Changing a minibinder against a Neolewinella thioredoxin family protein

The target is a thioredoxin family protein from Neolewinella, or possibly one domain of it: MSHLSEHKSLSDSSLNLWLNQSDQQLVLVVFKADWAGGVAILKGFIDKILIEMPGVQVYWVDVESNKDLSLSFGINQIPSIIMLRDHEVVDHINGILPRRKLSARMARHL

The starting binder has this sequence: SEEEREKEEAVRRFFREHPSLLAQLVAMGVREEGISPAAAREKYISEFAEELRQDPDLFTRVAAARQ

Predicted structure:
């Protein structure tokens, strides 16, 4: 919550909205960069998972355009996933997981 | 099969270019499943290759990332 207190940016305003949304549904915030190769794989996995799990919102955040937000979440490997539920960070995945493992992690917080 | 080998090779090339991603998966397999690092490596390469076989668009994206 307090990660955004120093100054407001478009990404910080988006985080507050995502936290509010997380009271209603699981929210994934996925950090990406053009130079990070695993992003295409992760996107494919998420697309397939969302077919089976339609009540999940996913937001993609470019780390080069959102460095303060990325640092606030301790993002040190791209891609990474932050899961939000009930106004809390409930999971943090660095890198990519096999699709079934990712799906199981997400299902814990529906 | 030839298609199975093709997809597996693409995954191996991908992880050679992104070794930290494979290293984290291997560490997870050792930690959570108690399998050897070599077994974990082959397991995850096989799992990702299967995903590429089931998703031709994903394979195209993985192959293009080398450009």
């Amino acid at each position: 919550m307090s990660h955004l207190s120093e100054h407001k940016s478009l990404s910080d305003s988006s985080l507050n909205l995502w936290l509010n949304q997380s009271d209603q549904q699981l929210v994934l915030v996925v950090f990406k960069a053009d130079w990070a190769g695993g992003v295409a794989i992760l996107k494919g996995f998420i697309d397939k998972i969302l077919i089976e799990m339609p009540g999940v919102q996913v937001y993609w955040v470019d780390v080069e355009s959102n460095k303060d937000l990325s640092l606030s979440f301790g993002i040190n490997q791209i891609p990474s996933i932050i899961m939000l539920r009930d106004h809390e960070v409930v999971d943090h995945i660095n890198g990519i997981l096999p699709r079934r493992k990712l799906s199981a992690r997400m299902a814990r917080h529906l | 099969s030839e298609e199975e080998r093709e997809k597996e090779e693409a995954v191996r090339r991908f992880f050679r270019e992104h070794p930290s991603l494979l290293a984290q998966l291997v560490a997870m397999g050792v930690r959570e499943e108690g399998i050897s690092p070599a077994a974990a490596r082959e397991k995850y390469i096989s799992e990702f290759a299967e995903e590429l076989r089931q998703d031709p668009d994903l394979f195209t994206r993985v192959a293009a990332a080398r450009q």

All structures and binding effects here are predictions from modelled interfaces, not measurements.

The first mutant combines E33R, F48H and E51K, and its predicted affinity decreases sharply. In the starting binder, E33 on helix 2 forms a salt bridge with the target's K101. On helix 3, F48 lies against the target's F45, I96, L97 and P98, while E51 touches F45 and pairs with R99. The mutant cannot be placed reliably, plausibly because it turns attractions into repulsions and puts a polar ring on a hydrophobic patch.

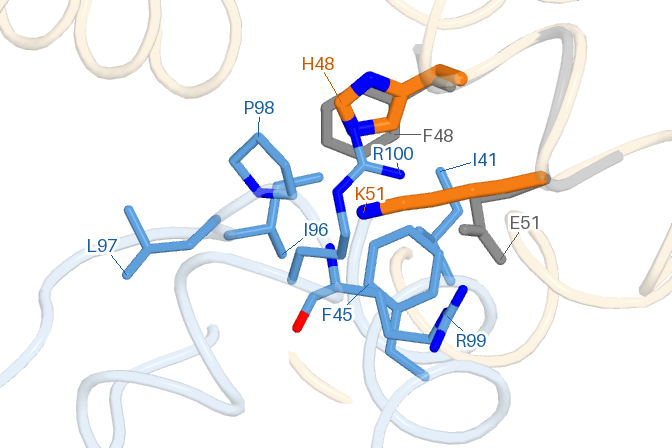
F48H and E51K overlaid on the earlier pose near target F45, I96 and R99, with old side chains gray, new ones orange and target residues blue. Only one of the repeated predictions is pictured each time, with dashes for its possible hydrogen bonds; only those that persist from model to model count as bonds in the text.

H18F, Y44F and E51I together are predicted to diminish binding greatly. The binder's loop residue H18 originally grazes target G37, and its Y44, on helix 3, rests on target P98. No dependable pose emerges, but isoleucine at 51 cannot pair with the target's R99, which may be part of the cost.

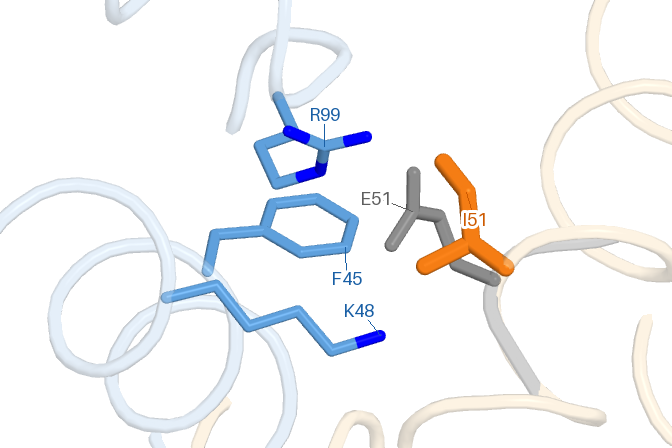
E51I overlaid on the earlier pose, beside target F45, K48 and R99.

With E51R, L58F and V62Y, the binder comes out far behind in the prediction. L58 and V62 on helix 4 normally cover target I41, with L58 also reaching F45. The new binding geometry is uncertain; aromatic rings may crowd this spot, and arginine at 51 would face the target's own positive R99.

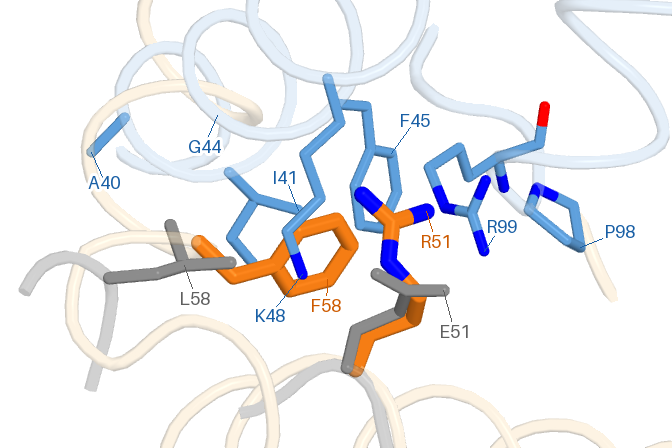
E51R and L58F overlaid on the earlier pose, with target I41, F45 and R99.

Next come E33Q, F48M and E51R, and predicted affinity again falls steeply. There is no trustworthy pose to inspect. Chemically, glutamine gives up the charge that attracts target K101, methionine replaces a broad ring with a flexible chain, and arginine would repel target R99.

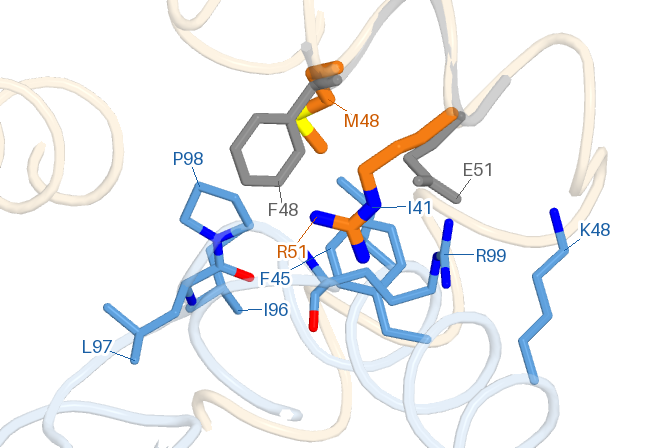
F48M and E51R overlaid on the earlier pose, near target F45, I96, P98 and R99.

The pair H18I and Y44M is predicted to weaken binding severely, and the complex is left unresolved. Aromatic rings stack well on proline, so methionine may be a poorer partner for target P98. That idea does not cover the earlier mutant with Y44F, however, and both mutants also replace the binder's H18.

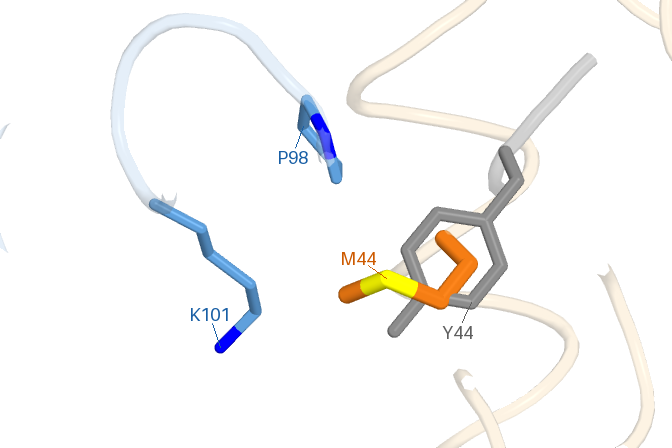
Y44M beside target P98 and K101.

A mutant carrying F14L, Q24Y and E51F lands far behind in the prediction. The binder's F14, on helix 1, starts out against target I41, and Q24, on helix 2, hydrogen-bonds to target Q77. Although its placement is unreliable, the mutant shrinks a hydrophobic contact and alters polar ones, any of which could matter.

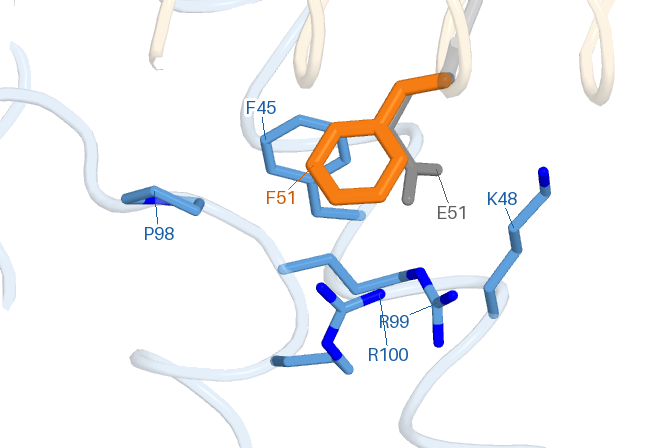
E51F overlaid on the earlier pose, near target F45, K48 and R99.

F14Y with E51W also brings a large drop in predicted affinity and no clear binding mode. Tyrosine adds a hydroxyl near the target's nonpolar I41, and tryptophan removes the charge opposite R99. The starting binder remains the best design so far.

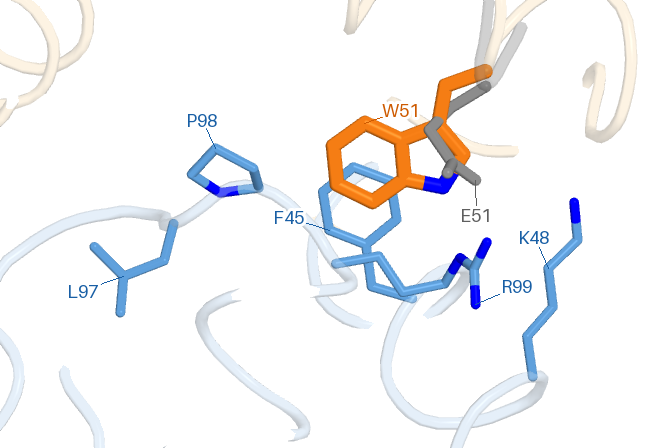
E51W overlaid on the earlier pose, near target F45, P98 and R99.

E51D and A65E are predicted to boost binding. The shorter aspartate keeps the salt bridge with target R99 and the contact with F45, and adds a hydrogen bond to the R99 backbone. On helix 4, E65 brushes target G38 and A40, where alanine made no lasting contact. The binder's F14 also gains target I96, and its L21 gains G95. The added hydrogen bond is a plausible explanation, though neither change is tested alone. Both are carried forward in the best design so far.

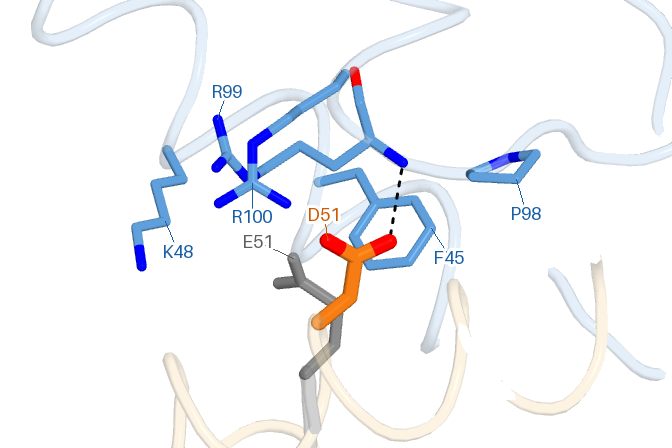
E51D with target F45, P98 and R99.

Adding F14V and Q54A to that design lowers predicted affinity greatly. Before the changes, F14 spans the target's G37, G38, I41 and I96, and Q54 on helix 3 hydrogen-bonds to target R99. The mutant has no convincing pose. Valine is probably too short to cover that surface, and alanine's side chain cannot hydrogen-bond.

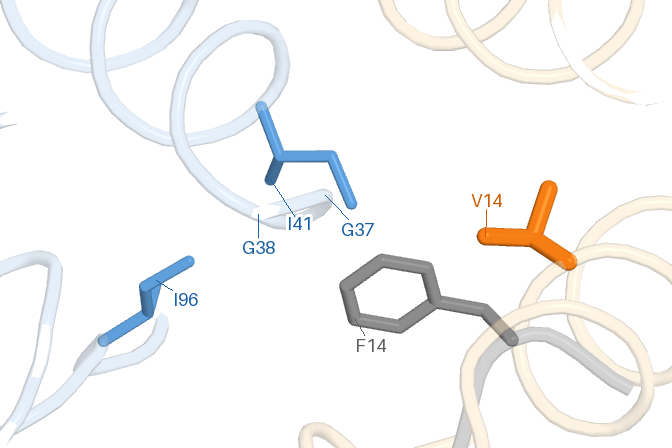
F14V near target G37, G38, I41 and I96.

L21H, F48W and R61S come out well behind in the prediction. On helix 2, position 21 trades contacts with target Q77 and G95 for I96 and a hydrogen bond to the G37 backbone. W48 gains target I41 but loses L97, and the binder's F14 loses I96. Position 61 on helix 4 remains marginal, near target A40. The new hydrogen bond may not repay the disturbed hydrophobic packing.

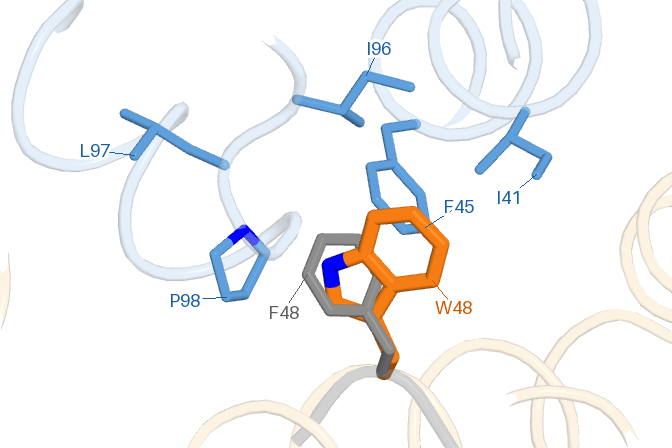
F48W against target I41, F45, I96 and P98.

Combining F14K, Q54L and D55N is predicted to diminish binding markedly, leaving the binder's position in doubt. Lysine would bring a charge to the nonpolar surface around target I41 and I96. Leucine loses the side-chain hydrogen bond to target R99, and asparagine neutralizes a loop residue lying loosely beside target K48.

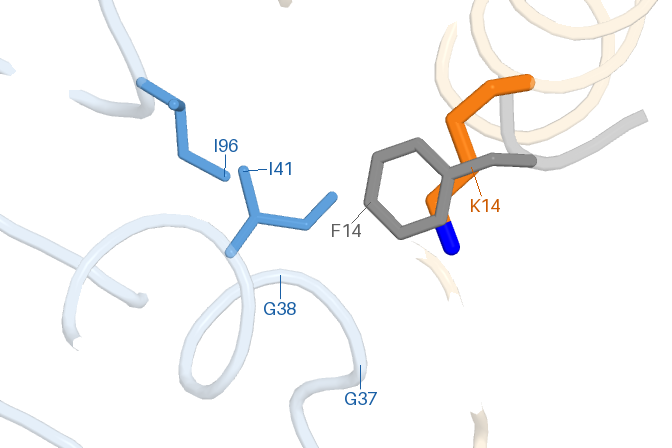
F14K near target G37, G38, I41 and I96.

With K7A, Q24N and S46A, predicted affinity increases. N24 keeps the hydrogen bond to target Q77 but no longer packs against it, and the binder's L21 loses its packing on target G95. Positions 7 and 46 make no lasting target contact before or after. The contacts do not explain the gain, although alanine might stabilize helices 1 and 3. This becomes the best design so far.

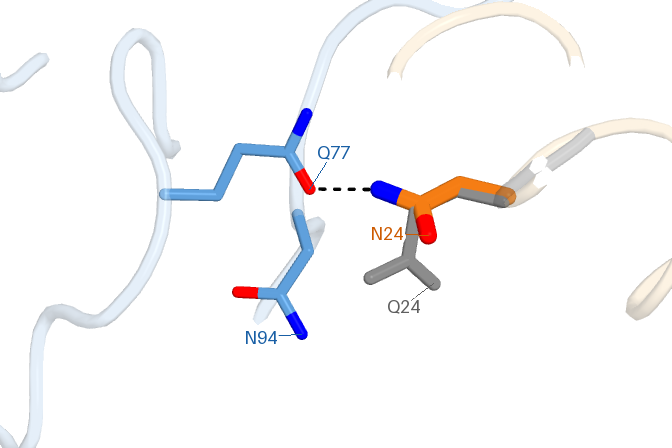
Q24N with target Q77 and N94.

The mutant with A10L, I35L and R53G comes out ahead in the prediction. These positions, in helix 1, a loop and helix 3, have no persistent target contact in either form, and the binder's Q54 actually loses its hydrogen bond to target R99. Any benefit is presumably indirect, perhaps through how the helices sit together. All three changes join the best design so far.

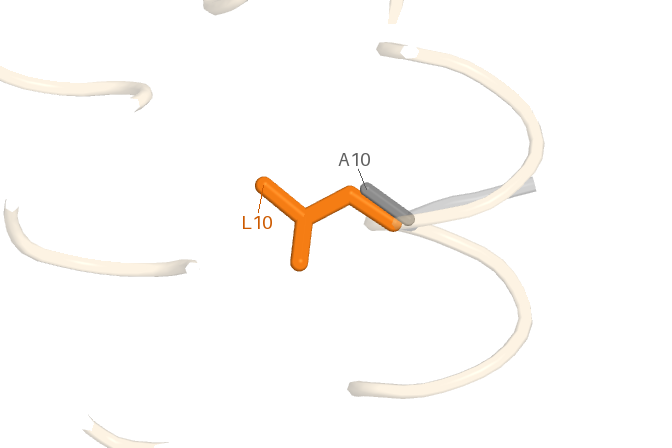
A10L, with no target residue close enough to be drawn.

L21E, M28L and L52F cause a steep decrease in predicted affinity. E21 packs against target G95 and I96 and hydrogen-bonds to the I96 backbone, where leucine made only glancing contacts. F52 on helix 3 reaches target I41, and the binder's Q54 regains R99. But M28 on helix 2 lay against target L97 and K101, whereas L28 only skims L97. The binder's F14, F48 and L58 also lose target I96, I41 and G44, respectively. The new contacts seem to come at the expense of more valuable packing.

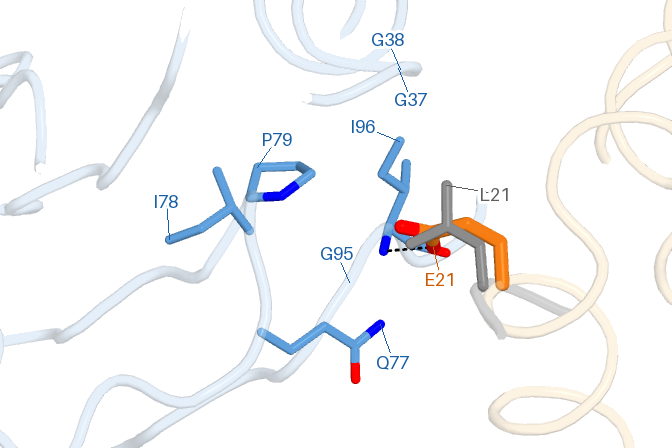
L21E near target Q77, G95 and I96.

F14H with L21H is predicted to reduce binding substantially. H14 retains target I41 but loses G37, G38 and I96. H21 has no lasting contact, and the binder's L58 slips off target I41. Histidine, smaller and more polar than phenylalanine, appears to cover this surface poorly.

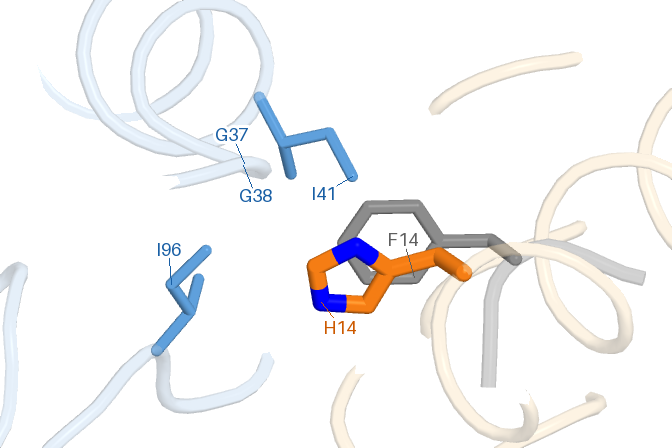
F14H near target G37, G38, I41 and I96.

The prediction puts F14E with L58Y far behind. E14 touches target G38 and I41 and hydrogen-bonds to the G38 backbone, but gives up G37 and I96. Y58 keeps target I41 and exchanges G44 and F45 for A40. The binder's L21 and L52 gain packing, yet its E33, D55 and V62 lose target K101, K48 and I41, respectively. Such widespread changes suggest that the binder has shifted to a poorer fit.

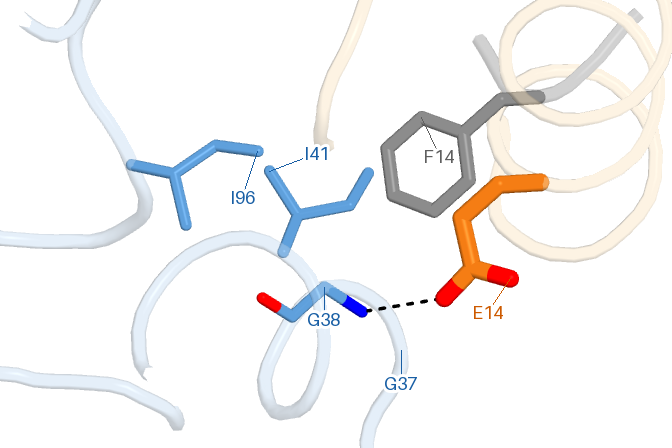
F14E near target G37, G38, I41 and I96.

V11I, F48Y and D51Q are predicted to diminish binding strongly, and no reliable pose results. V11 on helix 1 had no lasting target contact. Tyrosine brings a hydroxyl to the hydrophobic patch around target F45 and I96, while glutamine cannot form the salt bridge with R99. Either could contribute.

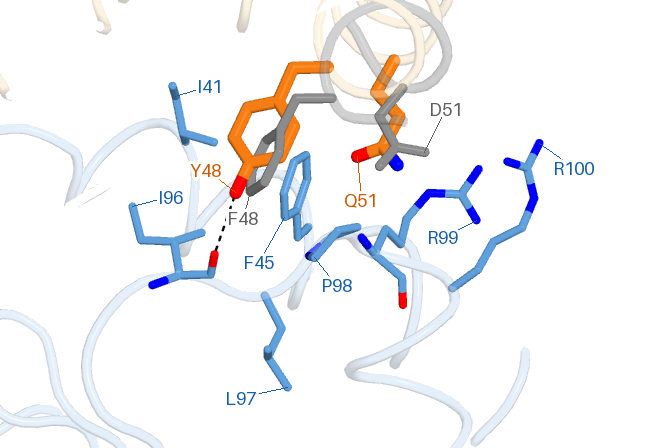
F48Y and D51Q overlaid on the earlier pose, near target F45, I96 and R99.

The best design overall carries K7A, A10L, Q24N, I35L, S46A, E51D, R53G and A65E. It is predicted to bind far better than the starting binder, and its interface is modelled with confidence: SEEEREAEELVRRFFREHPSLLANLVAMGVREEGLSPAAAREKYIAEFAEDLGQDPDLFTRVAAERQ

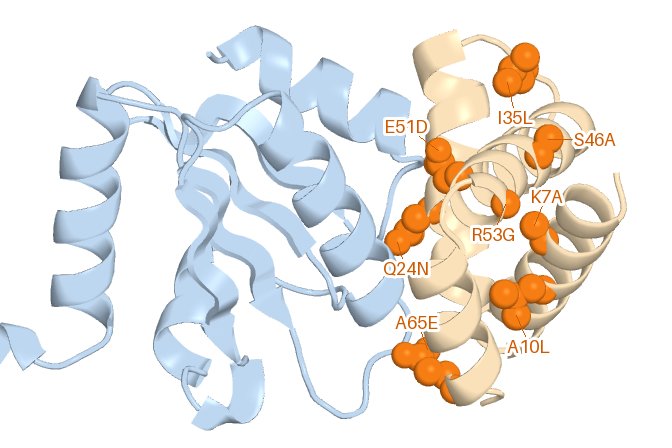
The final complex, with the target pale blue, the binder pale orange and side chains that differ from the start shown as orange spheres.

The predictions favor a binder that covers the target's hydrophobic surface, formed by I41, F45, I96, L97 and P98, and offers acidic partners to the basic residues beside it. Phenylalanines at binder positions 14 and 48 carry the central packing. Binder L58 and V62 cover target I41, L25 and M28 cover L97, and Y44 rests on P98. Around these, the favored design places D51 against target R99, E33 against K101 and a small amide, N24, against Q77.

The predictions argue against removing or reversing the negative charges at binder positions 33 and 51, replacing either phenylalanine even with another aromatic residue, or putting a ring at 58. An extra hydrogen bond does not appear to make up for lost packing, and positions away from the interface are worth exploring. Because every mutant combines changes, these preferences are inferred from patterns across mutants.